The target, the addiction module toxin RelE from Pasteurellaceae: MYQVYSANKYIQEFIDKKVSDSDYQRLMDVLEFMPNTRPFWGVTRFKYIFLNGIFLLYEIDETNKLVVILGVKFNNERKTFNFTRTPTQIKTIQKWINS

The starting binder, a nanobody: QVQLQESGGGLVQAGGSLRLSCAASERARTLHAAGWFRQGPGKEREFAAAINNVGGSTYYADSVKGRFTISRDNDKNTVYLQMNSLKPDDTAVYYCAAGFRLDKDSLLNPDSYDYWGQGTQVTVSS

This is the structural model for those sequences.
Amino acid sequence: MYQVYSANKYIQEFIDKKVSDSDYQRLMDVLEFMPNTRPFWGVTRFKYIFLNGIFLLYEIDETNKLVVILGVKFNNERKTFNFTRTPTQIKTIQKWINS
Amino acid sequence: QVQLQESGGGLVQAGGSLRLSCAASERARTLHAAGWFRQGPGKEREFAAAINNVGGSTYYADSVKGRFTISRDNDKNTVYLQMNSLKPDDTAVYYCAAGFRLDKDSLLNPDSYDYWGQGTQVTVSS
Repeated sequence: MYQVYSANKYIQEFIDKKVSDSDYQRLMDVLEFMPNTRPFWGVTRFKYIFLNGIFLLYEIDETNKLVVILGVKFNNERKTFNFTRTPTQIKTIQKWINS
Repeated sequence: QVQLQESGGGLVQAGGSLRLSCAASERARTLHAAGWFRQGPGKEREFAAAINNVGGSTYYADSVKGRFTISRDNDKNTVYLQMNSLKPDDTAVYYCAAGFRLDKDSLLNPDSYDYWGQGTQVTVSS
């Protein structure tokens, strides 16, 4: 089972305020138990979920069994989800593990 | 929504023990850190203890170090504060807090925590 973290408070606020309980549970079931089953986003190391208009971008640290949610938004079409190089937020969380 | 609820407060004699619990809603499991603050009569809210949910590192105020132990049960999404060797000066309302960033400069500052419970009263009699 993977531990799942939001990369920052803005992601957490979106999830808390905009994601229904049923969609939250479906997203977390994938992220906690089957995060490797999802496709990569283009040629990046990032993976994504598209669910009920929610686009969720994440990264896996297999060594520590971590999933970090790097982005989340409503997106009715995949072509409107612009790829932006996400800051190295997983490294920030790993730094706190090792501090 | 992220919600935190403290329990376990009460009246205890000096030298006694209490365990506080902070139950968090399911949405809180993706937060990075949790902590305990306390506010005694006529005093400002002060830091007591914190735990980094990522990796489990713990931090304590000098006034409670060696007597208080913070811990987390990920399955129950609950944070505990075991308080031993209680003194009358430990009398306070104890607040559970959670947030994202806990560096040393931010650790003691209540403004660094984004979510708060309502508090539970601990009273230590002589």

The site joined a target strand, Q3 to S6, to helical surfaces bearing Q12, D16, Y24 and M28 on one hand and I93, W96 and I97 on the other. The binder's CDR1 ran along the strand, CDR2 met Y5 and W96, and CDR3 reached K9, Q12 and W96. Both chains are numbered sequentially, without an antibody scheme. All structures and binding outcomes here were computed, and none was measured.

Judged against the starting design, the first round's edit, L102F, conferred diminished predicted binding. In CDR3, the leucine had only grazed target W96, whereas the phenylalanine packed against it. However, binder H32 and N52 lost their contacts with that tryptophan, suggesting that the ring displaced its neighbors.

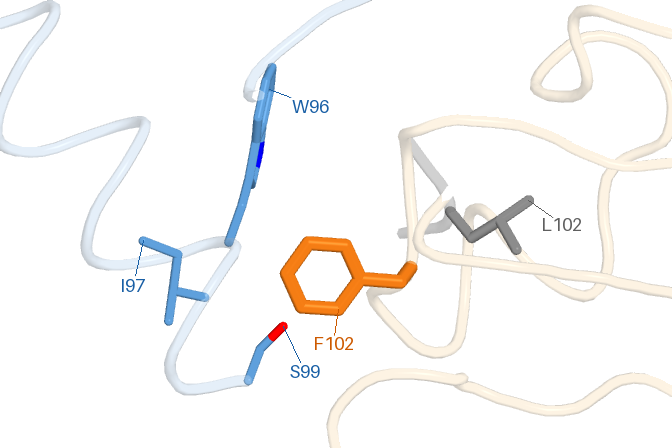
L102F beside target W96, I97 and S99, with the old side chain gray, the new one orange and the target blue. Here and below, any dashes link polar atoms that lie close in one sampled model; the text goes by what most predictions agree on, which may be fewer bonds.

Round two brought T30I+V54M+F100Y+Y115Q, and predicted binding fell sharply. No reliable complex emerged. T30I removed a hydroxyl that had bonded to target S6 and Q12, while V54M and F100Y enlarged side chains already packed against the target. Any of these could have contributed.

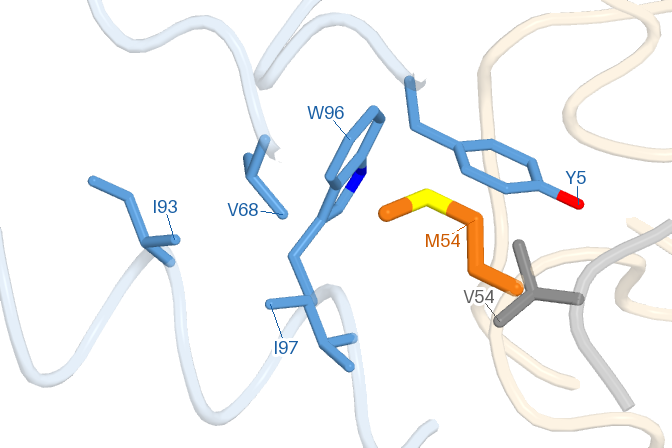
V54M among target Y5, V68, I93, W96 and I97.

The E26T variant of round three was a far worse predicted binder than the running best. Its placement became uncertain, although E26 had bonded to target Y24 only through its backbone. The contacts did not explain this, though a β-branched residue may have altered the shape of CDR1.

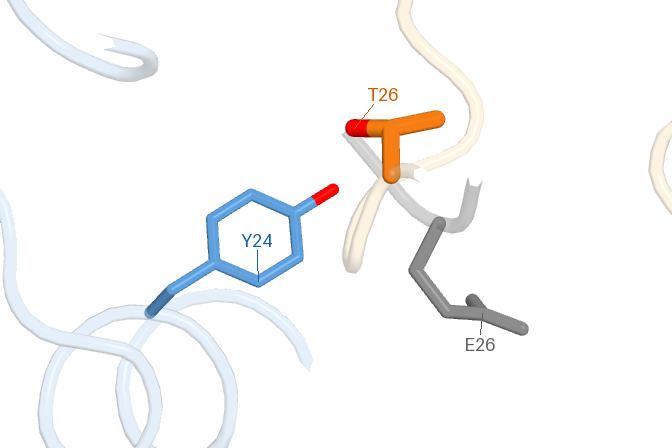
E26T near target Y24, with the variant laid onto the earlier pose.

In round four, F100W conferred greatly diminished predicted binding. The phenylalanine had lain against target S6, N8, K9 and Q12, and tryptophan gave no dependable pose. That polar surface probably had little room for a double ring.

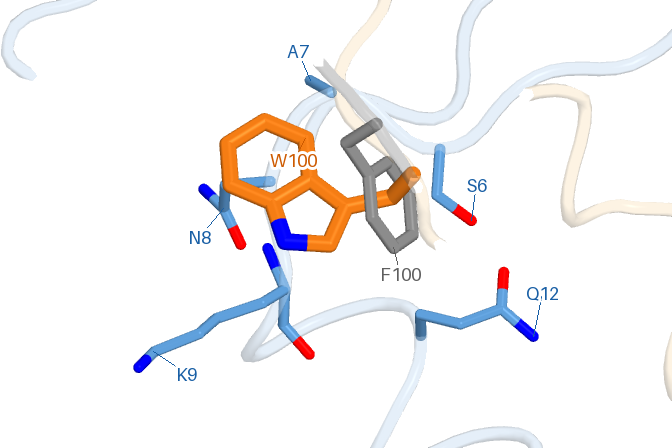
F100W beside target S6, A7, N8, K9 and Q12.

With L31F+N53L+F100L+L102I in round five, predicted binding dropped steeply. The edits spanned all three loops, including L31 against target Q12 and N53, whose backbone bonded to target Y5. The complex was left unresolved, and no single edit could be blamed.

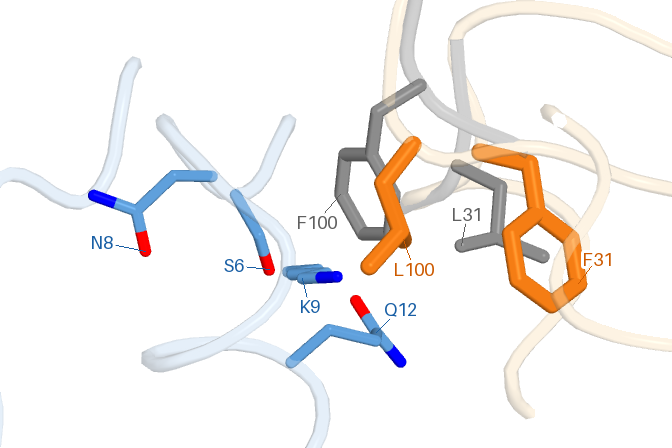
F100L and L31F near target S6, N8, K9 and Q12, with the variant laid onto the earlier pose.

Round six's R27E+T30R+H32P+Y59R variant was a much poorer predicted binder, with no trustworthy pose. R27 had formed a salt bridge with target D21 and hydrogen bonds to the backbone of I15, D16 and V19, a setting likely to repel glutamate. T30R and H32P also replaced residues that bonded to target S6.

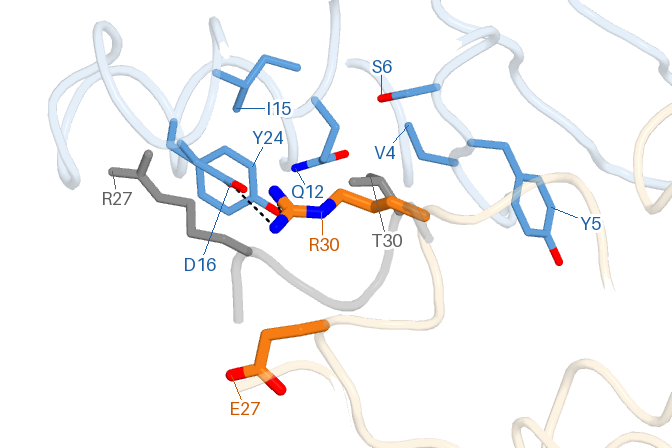
T30R and R27E near target V4, Y5, S6, Q12, I15, D16 and Y24.

Against the running best, L31E in round seven greatly weakened predicted binding. The leucine had packed on target Q12, and the variant found no settled position. Exchanging a nonpolar contact for a partly buried charge was a plausible cause.

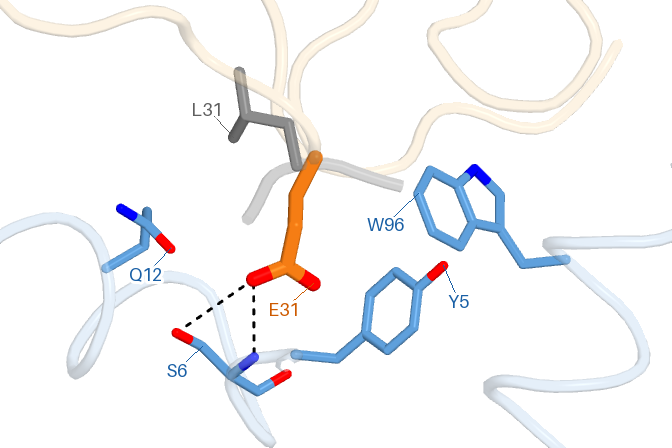
L31E near target Y5, S6, Q12 and W96.

For R27Y+F100Y in round eight, predicted binding went far down, and the docking was unreliable. Tyrosine could not supply the charge or multiple hydrogen-bond donors of R27, though the hydroxyl added at binder position 100 may also have mattered.

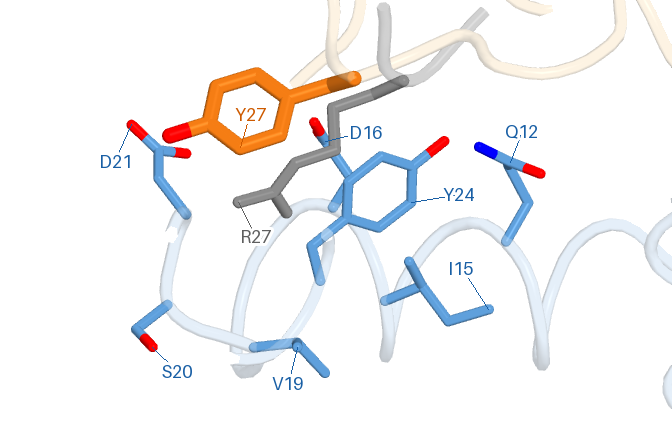
R27Y near target Q12, I15, D16, V19, S20, D21 and Y24, with the variant laid onto the earlier pose.

The H32I+N52S variant of round nine was a worse predicted binder. H32 had packed on target Y5, I93 and W96 and bonded to the S6 backbone, but isoleucine kept only Y5. The shorter serine lost N52's bond to the target W96 backbone. Binder D114 gained target K9, while CDR1 shed several other contacts.

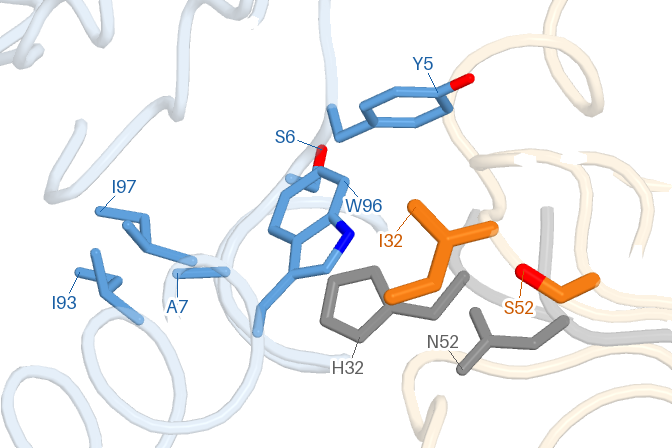
H32I and N52S near target Y5, S6, A7, I93, W96 and I97.

In round ten, R101P conferred improved predicted binding and became the running best. The arginine had packed on target W96, whereas proline made no lasting contact. Binder Y59 gained W96 and D114 gained target K9, while CDR1 lost some contacts. The benefit was probably indirect, perhaps from a stiffer CDR3.

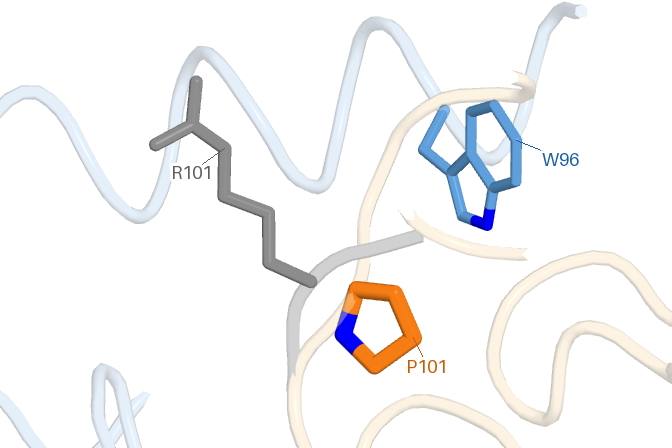
R101P beside target W96.

Round eleven added T30V+H32P+L102P+K104E, and predicted binding fell steeply, leaving no credible pose. Valine lacked the hydroxyl that bonded T30 to target Q12. The prolines replaced H32 beside the target strand and L102, which by now packed on target T92, I93 and W96, and may have distorted both loops.

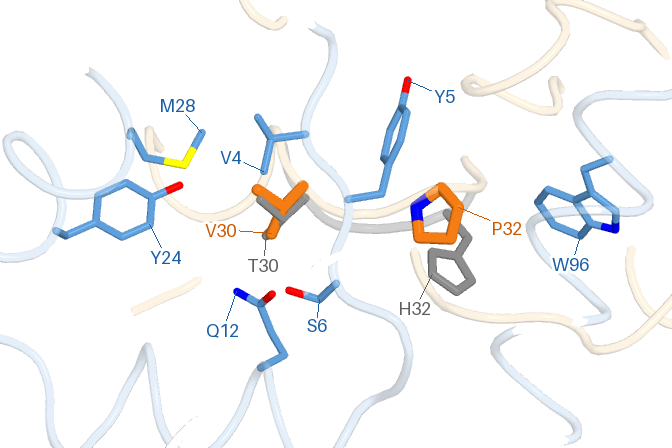
T30V and H32P near target V4, Y5, S6, Q12, Y24, M28 and W96.

Round twelve's H32I+N53L+S57N+L102F variant was a better predicted binder, and all four edits were carried forward. I32 packed on target Y5 and W96 and made a backbone bond to W96, while L53 preserved the backbone bond to Y5. The longer N57 reached the target S99 backbone, and F102 kept the leucine's partners. H32I and L102F had both appeared in weaker designs, so their value probably depended on their surroundings.

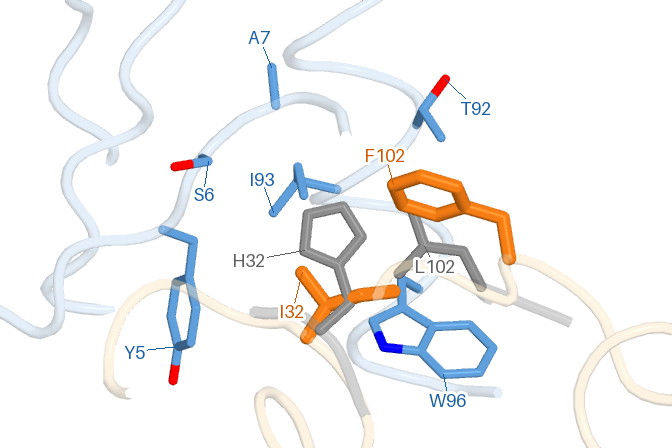
H32I and L102F near target Y5, S6, A7, T92, I93 and W96.

Judged against this running best, V54P+F100L in round thirteen improved predicted binding, and both edits were kept. P54 retained target Y5, W96 and I97 and exchanged L66 for I93, its compact ring apparently suiting this hydrophobic patch. L100 kept target S6, N8 and K9 but gave up Q12. Binder Q1 and V2 engaged target D16, while I32 and N52 lost hydrogen bonds to W96. Neither edit could be credited alone.

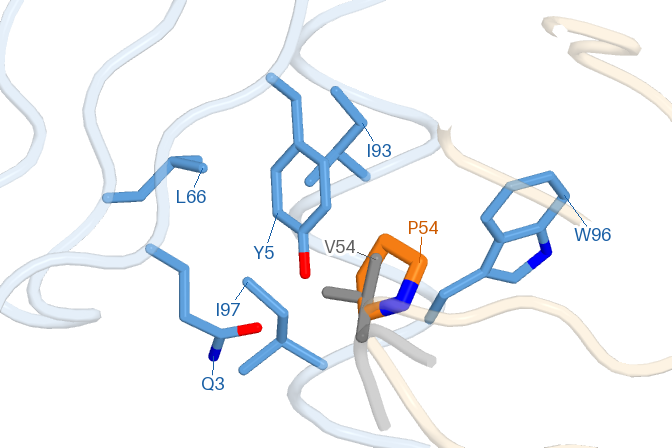
V54P among target Q3, Y5, L66, I93, W96 and I97.

Round fourteen restored four starting residues with N57S+L100F+P101R+F102L, and predicted binding went down sharply. S57 still bonded to target S99, F100 traded S6 for Q12, and R101 found no stable partner. L102 shifted from the phenylalanine's A7 and Q89 toward T92 and W96. The binder's N-terminus also released target D16, so the damage may have involved a broader shift in fit.

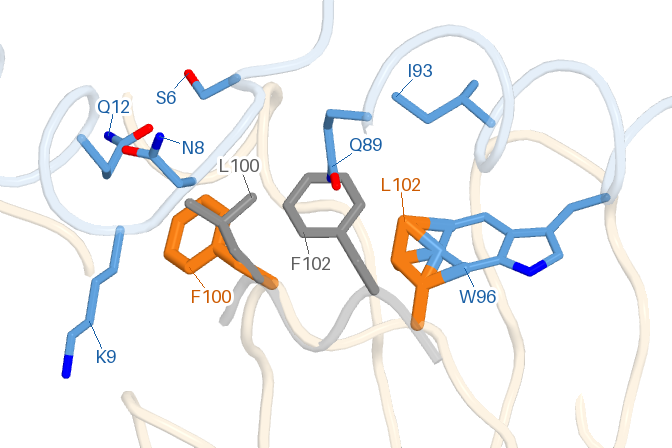
F102L and L100F near target S6, N8, K9, Q12, Q89, I93 and W96.

The R29H+I32F+Y59V+Y115Q variant of round fifteen was a far worse predicted binder and could not be placed with confidence. Histidine was unlikely to sustain R29's salt bridge with target E32, and phenylalanine may have crowded target Y5 and W96. Y115Q also removed a ring that had rested on target Q12.

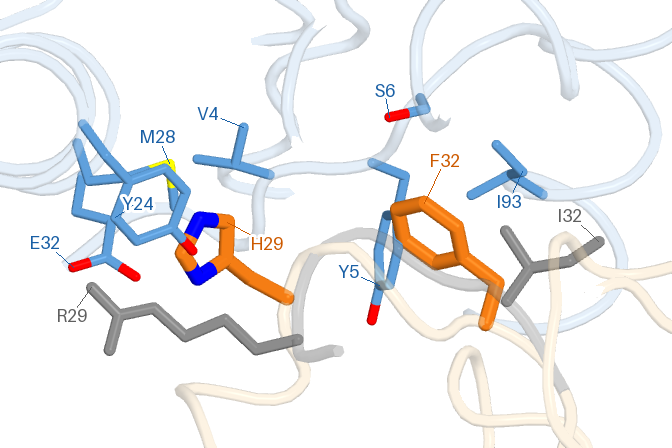
R29H and I32F near target V4, Y5, S6, Y24, M28, E32 and I93, with the variant laid onto the earlier pose.

In round sixteen, T30V+L53S conferred greatly diminished predicted binding. Valine preserved the backbone pairing with target S6 but lost the hydrogen bond to Q12 and the packing on V4. Binder R27 lost its own bond to Q12, and new CDR3 contacts did not compensate. Position 53 made little contact either way, which pointed to the missing hydroxyl without proving it responsible.

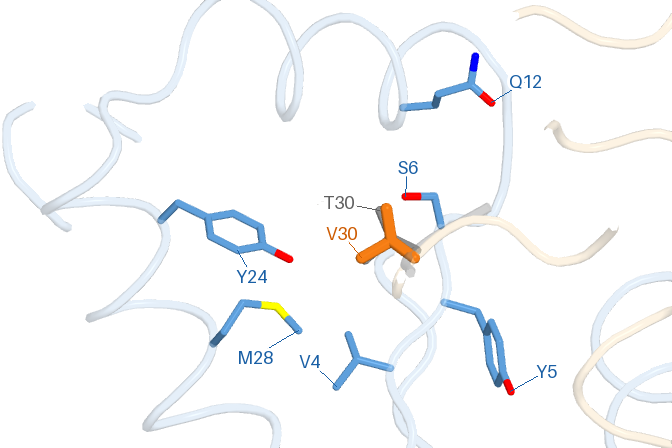
T30V near target V4, Y5, S6, Q12, Y24 and M28.

With F102L alone in round seventeen, predicted binding went down. Phenylalanine had packed on target A7, Q89 and I93, whereas leucine reached only Q89 and T92. The ring apparently filled this recess better in the remodeled binder, although in round one it had sat against W96 and been unfavorable.

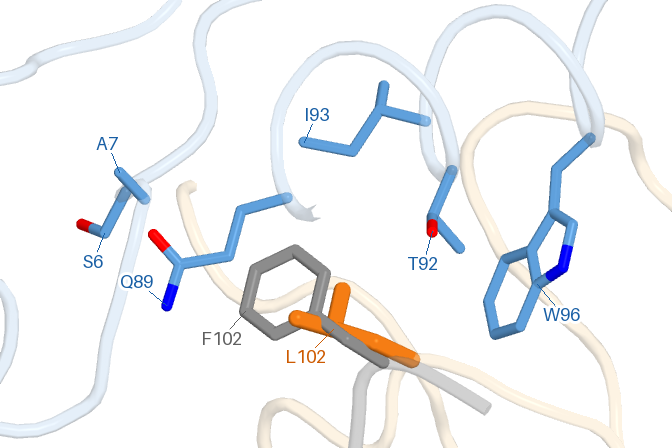
F102L near target S6, A7, Q89, T92, I93 and W96.

The best design was that of round thirteen, H32I+N53L+V54P+S57N+F100L+R101P+L102F. It had a confidently modeled interface and far better predicted binding than the start.

Its sequence: QVQLQESGGGLVQAGGSLRLSCAASERARTLIAAGWFRQGPGKEREFAAAINLPGGNTYYADSVKGRFTISRDNDKNTVYLQMNSLKPDDTAVYYCAAGLPFDKDSLLNPDSYDYWGQGTQVTVSS

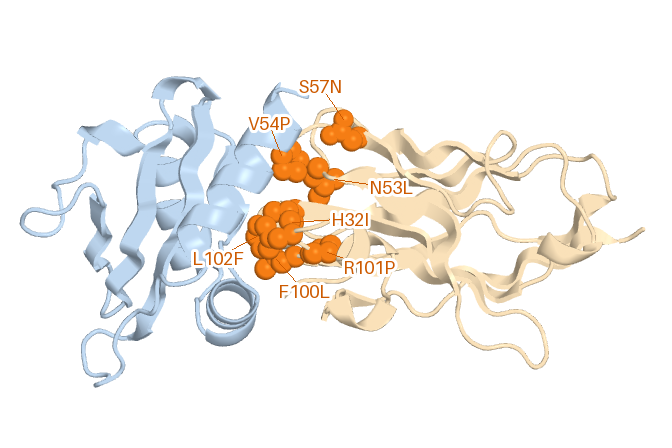
The final complex, with the target pale blue, the binder pale orange and the changed side chains as orange spheres.

The predictions favored keeping binder positions 26 to 31 intact. R27 supplied a cation and hydrogen-bond donors for target D21 and the nearby backbone, and R29 paired with target E32. T30 offered a small hydroxyl-bearing side chain between the target strand and Q12, against which the nonpolar L31 packed. Target Y5, I93, W96 and I97 were best served by compact hydrophobic residues at binder positions 32 and 54, with N57 bonding to target S99 at the edge. In CDR3, the favored combination was leucine at 100, proline at 101 and phenylalanine at 102, the last preferred only in the remodeled interface.

The clearest things to avoid, each tested alone, were threonine at binder position 26, glutamate at 31 and tryptophan at 100. Every variant that replaced R27, R29 or T30, or put proline at 32, was also predicted to bind far worse, though always in the company of other edits.